Side-chain preferences of a minibinder against a DUF2262 domain

This site on a DUF2262 domain-containing protein from Bacillota mixes aliphatic and aromatic side chains with charged groups and exposed backbone. A binder must cover the nonpolar surface without leaving buried polar groups unpaired. Variants of a 72-residue minibinder are each compared here with the reference, the best design up to that step. Nothing is measured: all structures are modelled, and every effect comes from comparing how a structure predictor scores the interfaces.

Target sequence: MTLEPYMAEVANNCYRLLEYIGDSQSDSRLEELIAEYLKPVVIKDLIGEFILNRAYSWFEGSIDFNGNKVSIMLDSNKNEKLPPKSFSYLKKFVEDIENRDYKIRKFIVKELWETAKDWIESEREADDLTEEYFYNSLYLGELSISEVGDMTLYYGDKEDIFAGHAIEINVRKNGEIDGATLVG

Starting binder sequence: SNVWTLRINRPAMELLMKIRSQLAEVRRELAEIEAAGGGAGAARKIKDKERAISSVERHIFELLDLIAASNQ

Predicted structure:
């Protein structure tokens, strides 16, 4: 294994390896840093299992809802204490998920119905489009929760009305929906 | 720039390369979002990726400092 490629980009800022001559002795400080970085941090609950991603400083997992797997990202707290407040907000959301999903999908139809009609009419099937058809095509795909309880949700549509675009929804802790935007 | 020629801790180097790969991936993803333009959802994703980049860069510097110190 040559080490120069491993070091070249980072070494431009701090260090440059001149010559590799063998493996180092063990170092307890270095071993501790490596162990801490690799230590698995997991929330295990009836809702699911959520694993810390240290690069993003959030927990990742999933839940099943209405036959779909919903990807979940939960911000970690500054102290990395378990469970984070974002997990507590997730539990409250899951307890009310059918009602929350209903309200969000109704909001999406309200905001994007005219846009959905325009996209489908350009694709030839406008006569079959109803608000109920659009509502029923929507599904929750992803949920991200902050430590203060604000949420970002991504909805897809089963009928591919928006050509692979997702619908981004921002919801405040108090349940207020800030808007719906096509992203992608 | 600092130069050292001593022995290399293989587990530390393997972690460094893993972290560099994570950094490259996050940077690539950020560039894709920025190239697509912006919106409210893009702003949140940009902020998340910038935070991850800063965190990963800090870990790289900490690891390099310890690698250098362990060779003295």

In the starting design, the first reference, a short N-terminal strand and its flanking loops hydrogen-bond to the target backbone. Two binder helices cover target residues including Leu30, Leu33, Tyr37 and Tyr56.

Step 1. With R10A, L63E and D65P, computed binding goes down. In the reference, binder Arg10 rests against target Asp23, binder Leu63 meets target Leu33, and binder Asp65 has no consistent partner. The variant cannot be placed reliably. A charge beside leucine or a proline within the second helix could each be responsible.

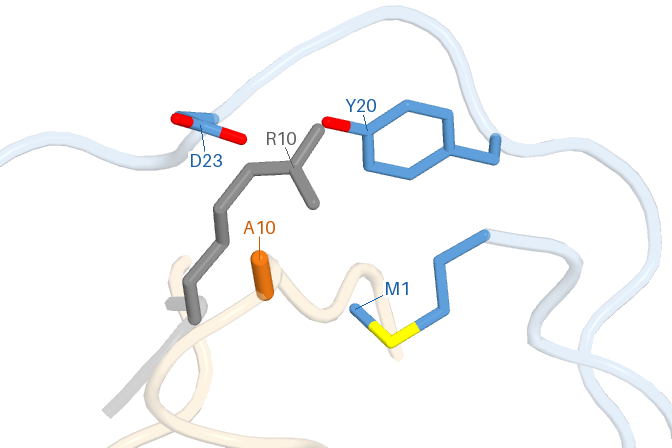
R10A overlaid on the reference pose, with the old side chain gray, the new one orange, and target Met1, Tyr20 and Asp23 blue. Dashes in these pictures mark polar contacts in a single prediction; the text goes by what most predictions agree on, which may be fewer bonds.

Step 2. R10M and A52S are predicted to diminish binding. Binder Arg10 and Ala52 originally touch target Asp23 and Tyr56, respectively, but the variant's binding mode is uncertain. A serine hydroxyl may be poorly accommodated against the aromatic ring, although the two mutations are not separated here.

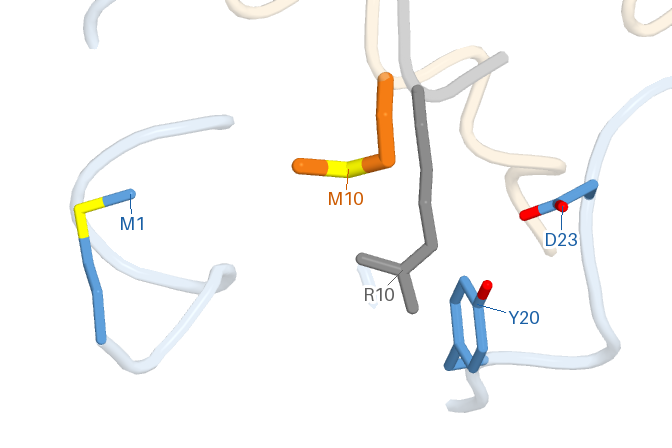
R10M with target Met1, Tyr20 and Asp23.

Step 3. T5N leaves computed binding about level, and the reference stands. Binder Thr5, in the strand, lies against target Glu19, whereas asparagine finds no lasting partner. That contact appears to contribute little.

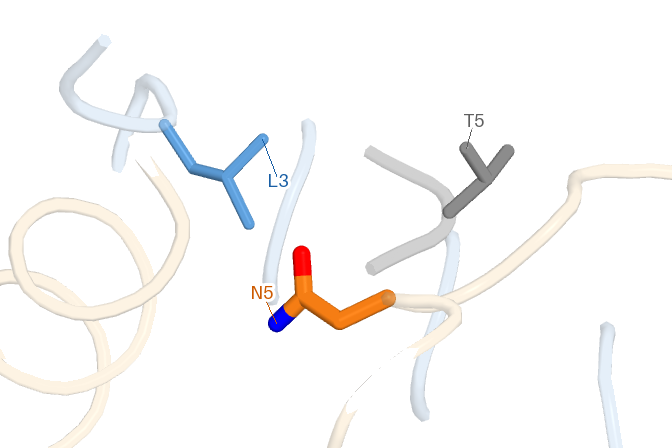
T5N with target Leu3, the old binder overlaid on the new pose.

Step 4. R7K, R10M and F61N are predicted to boost binding, and all enter the reference. Binder Lys7 keeps arginine's contacts with target Ile21 and Ser24 but not Gly22. Binder residue 10 moves from target Asp23 to Met1, while position 61 has no regular contact before or after. Elsewhere, binder Lys45 gains a salt bridge to target Glu142, which may help, but no single mutation can be credited.

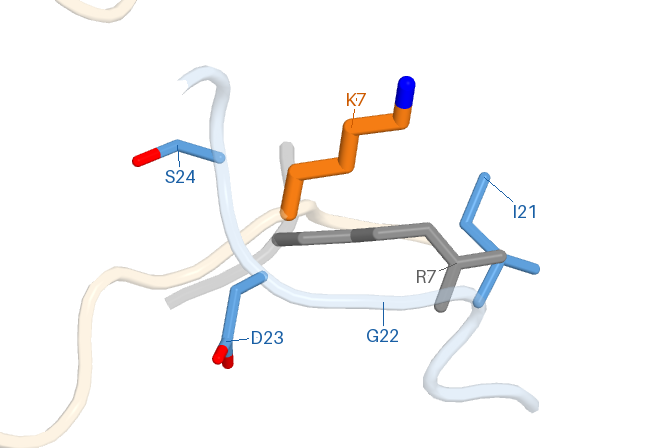
R7K with target Ile21, Gly22, Asp23 and Ser24.

Step 5. M10F with E29F is predicted to destabilize the complex greatly. In the reference's first helix, Met10 meets target Met1 and Glu29 only grazes target Tyr56. No dependable arrangement emerges for the variant, and these modest contacts do not explain so large a loss.

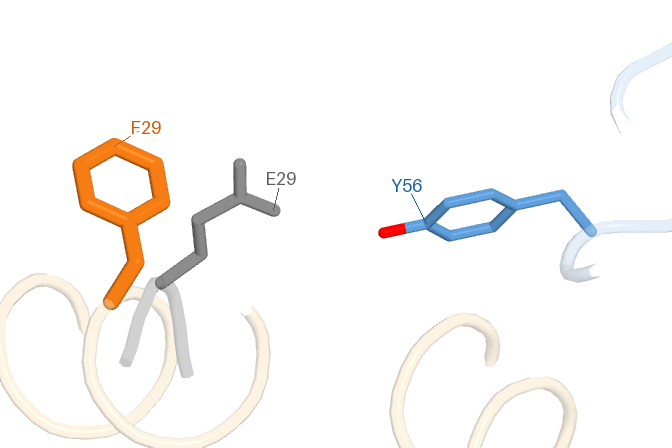
E29F overlaid on the reference pose, with target Tyr56.

Step 6. The combination of R44Q, R51L and H59L is far inferior by the score. Along the binder's second helix, Arg44 hydrogen-bonds to target Thr152, Arg51 brushes target Trp58, and His59 both contacts and hydrogen-bonds to target Tyr37. The new contacts are unresolved. Leucine cannot supply histidine's hydrogen bond, and removing two positive charges may also matter.

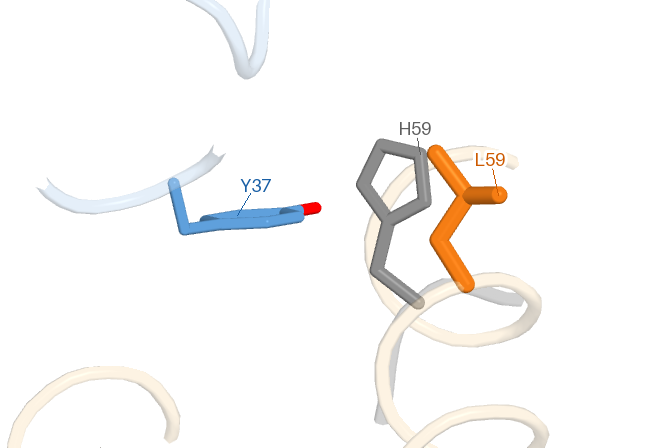
H59L overlaid on the reference pose, with target Tyr37.

Step 7. Computed binding is essentially unchanged by M10R and I67V, which are not adopted. Binder Arg10 trades methionine's contact with target Met1 for a hydrogen bond to target Tyr20 and a salt bridge to target Asp23. Binder Val67 touches target Leu30, as isoleucine does. The new polar bonds may only repay the cost of shedding water.

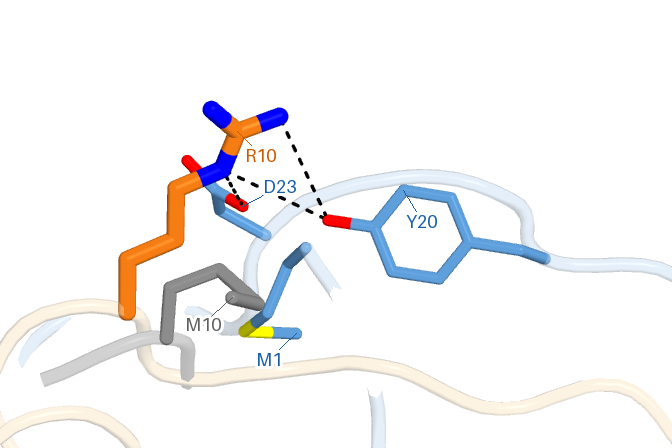
M10R with target Met1, Tyr20 and Asp23.

Step 8. With N9E and A52I, computed binding goes down steeply. Binder Asn9, in a loop, adjoins target Leu30 in the reference, and binder Ala52 fits against target Ala55 and Tyr56. The variant has no trustworthy placement. Charge beside the leucine and crowding at position 52 are both plausible causes.

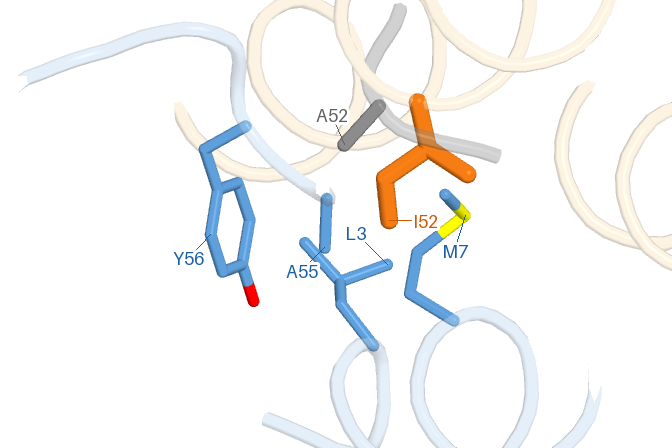
A52I with target Leu3, Met7, Ala55 and Tyr56.

Step 9. L66A and I67V are predicted to stabilize the complex and are carried forward. Binder Leu66 covers target Arg29, Leu30 and Leu33, whereas alanine just reaches the two leucines; binder residue 67 stays on target Leu30. The binder shifts, bringing its Met10 against target Tyr20 and letting its Arg51 hydrogen-bond to the backbone of target Tyr56 and Ser57. Binder Lys7 leaves target Ser24, and binder Lys45 loses its salt bridge. The gain may reflect this repositioning more than local packing.

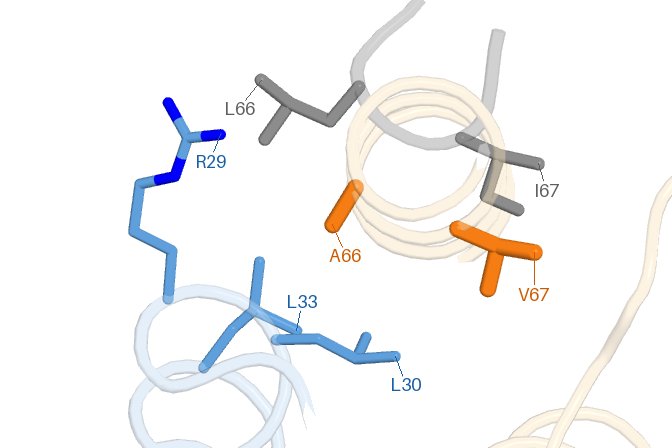
L66A and I67V with target Arg29, Leu30 and Leu33.

Step 10. The variant with V3K and A66L is comparable by the score and is not retained. Binder Val3 lies against target Arg16, while lysine only skims target Arg16 and Leu17. Binder Leu66 regains its former contacts, and another shift restores the binder's Lys45 salt bridge at the expense of its Arg51 hydrogen bonds and salt bridge. These exchanges may cancel, and alanine seems inessential at position 66.

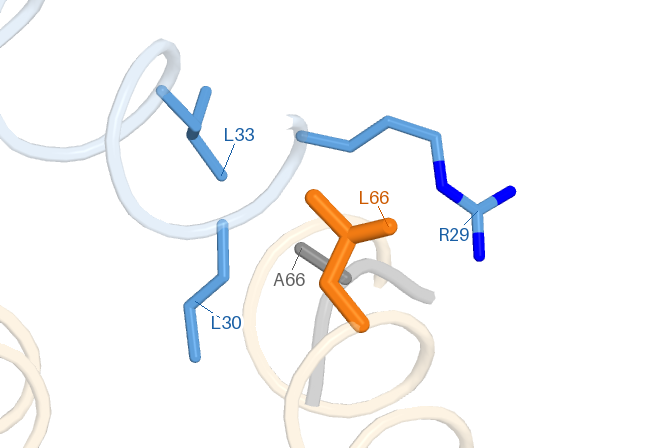
A66L with target Arg29, Leu30 and Leu33.

Step 11. S55I is predicted to boost binding greatly and joins the reference. Binder Ser55 hydrogen-bonds to target Ser57 and the backbone of target Arg54; isoleucine instead presses against target Tyr56. Binder Glu29 gains a hydrogen bond to that tyrosine and binder Lys45 engages target Glu142 and Tyr154, although binder Arg51 releases target Ser57. Nonpolar contact with the ring, together with these adjustments, apparently outweighs the lost hydrogen bonds.

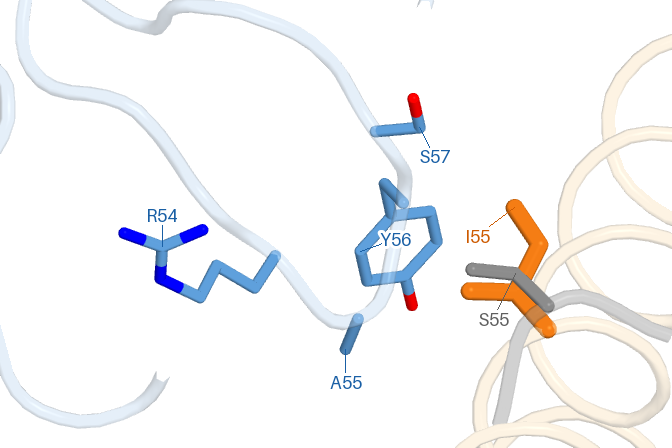
S55I with target Arg54, Ala55, Tyr56 and Ser57.

Step 12. I8N, L16A and H59Y send computed binding sharply down. In the reference, binder Ile8 touches target Leu18 and pairs with the backbone of target Glu19 and Ile21. Binder Leu16 lightly contacts target Leu3 and Leu18, and binder His59 meets target Tyr37 and Arg54. The variant's position is unclear, but lost hydrophobic cover or a larger ring at position 59 could be to blame.

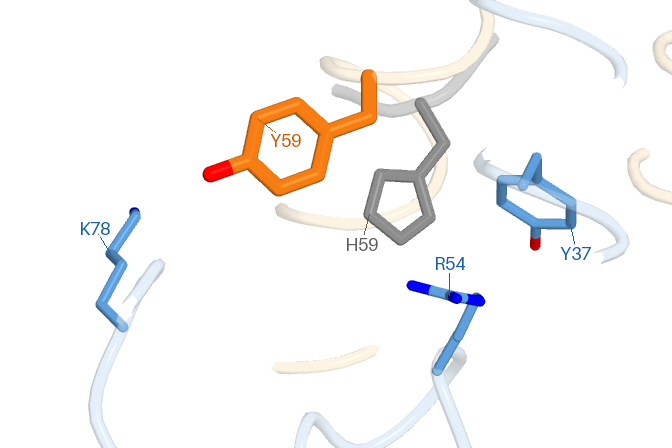
H59Y overlaid on the reference pose, with target Tyr37, Arg54 and Lys78.

Step 13. Together, I8E, I55W and L63Y are predicted to destabilize the complex severely. They replace binder Ile8 on target Leu18, binder Ile55 on target Tyr56, and binder Leu63 at the edge of target Leu30, Leu33 and Ile34. Without a reliable model of the variant, buried charge and excess aromatic bulk remain possible, unseparated explanations.

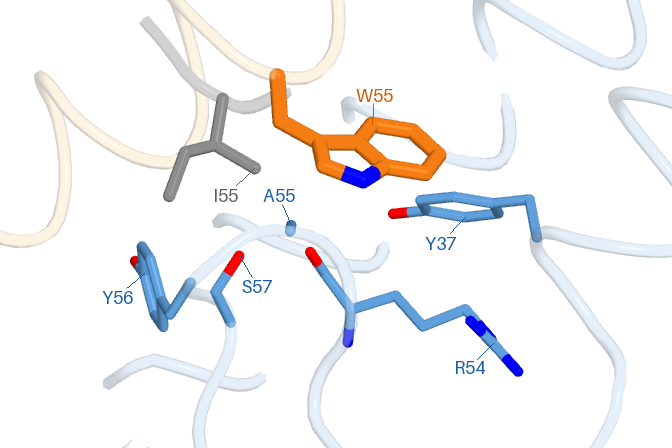
I55W with target Tyr37, Arg54, Ala55, Tyr56 and Ser57.

Step 14. R20E, I55T and H59Q give a design that is inferior by the score. Binder residue 20 nearly loses target Tyr6, residue 55 moves from target Tyr56 to Ala55, and residue 59 keeps target Tyr37 but not Arg54. Binder Leu64 and Asp65 also release target Tyr15. A cost for leaving the Tyr56 ring would agree with step 11, though I55T is not isolated.

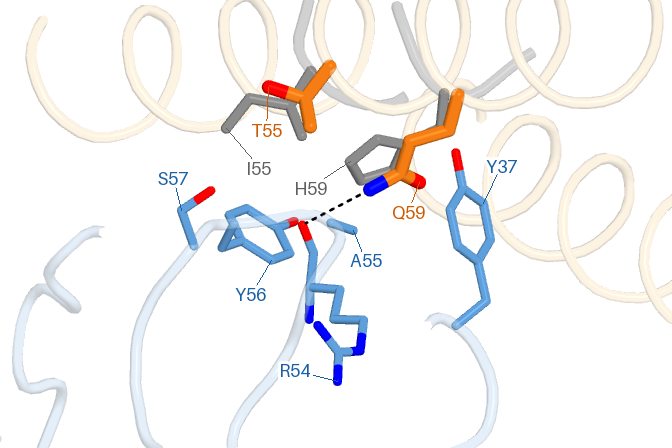
H59Q and I55T with target Tyr37, Arg54, Ala55, Tyr56 and Ser57.

Step 15. R20Q has little effect on computed binding and is set aside. Binder Arg20 touches target Tyr6, whereas glutamine has no persistent contact. The binder's N-terminal loop gains backbone hydrogen bonds to target Cys14 and Arg16, so the arginine contact is probably either minor or compensated.

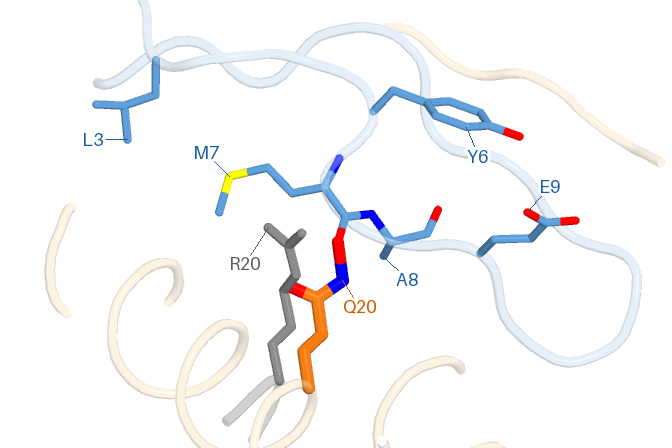
R20Q with target Leu3, Tyr6, Met7, Ala8 and Glu9.

Step 16. I8F is about equal by the score, so the reference is kept. The binder side chain switches from target Leu18 to Leu17, while its backbone stays paired with target Glu19 and Ile21. The strand seems to accept either hydrophobic shape when that pairing survives.

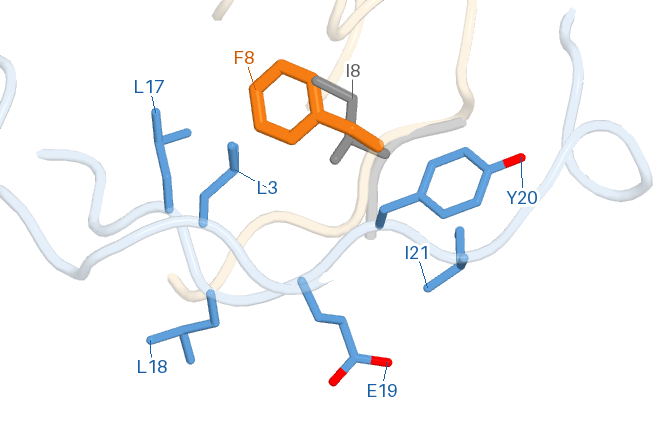
I8F with target Leu3, Leu17, Leu18, Glu19, Tyr20 and Ile21.

Step 17. With I19M, computed binding holds roughly steady, and the mutation is not kept. Both side chains reach target Tyr37 from the binder's first helix, suggesting that either offers the ring adequate nonpolar surface.

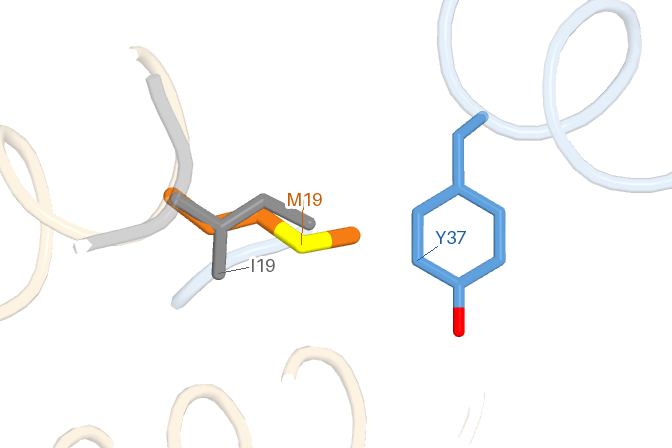
I19M with target Tyr37.

The best design is that of step 11, which carries R7K, R10M, S55I, F61N, L66A and I67V. It is far superior to the start by the score, and its interface is predicted with confidence.

Final binder sequence: SNVWTLKINMPAMELLMKIRSQLAEVRRELAEIEAAGGGAGAARKIKDKERAISIVERHINELLDAVAASNQ

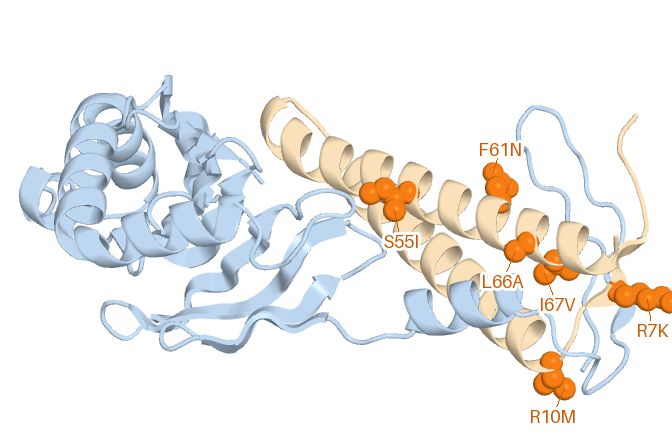
The final complex, with the target pale blue, the binder pale orange and side chains that differ from the start as orange spheres.

The predictions favor a binder that surrounds target Tyr56. Isoleucine at binder position 55 has the clearest support, accompanied by a small Ala52 and hydrogen bonds from Glu29 and Lys49. Nearby, the binder's basic Arg44 and Lys45 meet target Ser144, Thr152 and Glu142. Target Tyr37 takes nonpolar contact from binder Leu15 and from isoleucine or methionine at position 19, alongside His59. The binder strand pairs with the target backbone and accepts isoleucine or phenylalanine at position 8, while a compact aliphatic residue at 67 suits target Leu30. Binder positions 5, 20 and 66 allow some variation, and position 10 accommodates methionine or arginine.

The predictions disfavor combinations that put polar or charged groups at binder positions 8, 52, 55 or 63, add bulk at 52, introduce aromatic rings at 10, 29, 55 or 63, or replace His59. The same holds for glutamate at 9, proline at 65 and removal of Arg44 and Arg51. These cautions all rest on mutations made in groups, so each is tentative for any single position.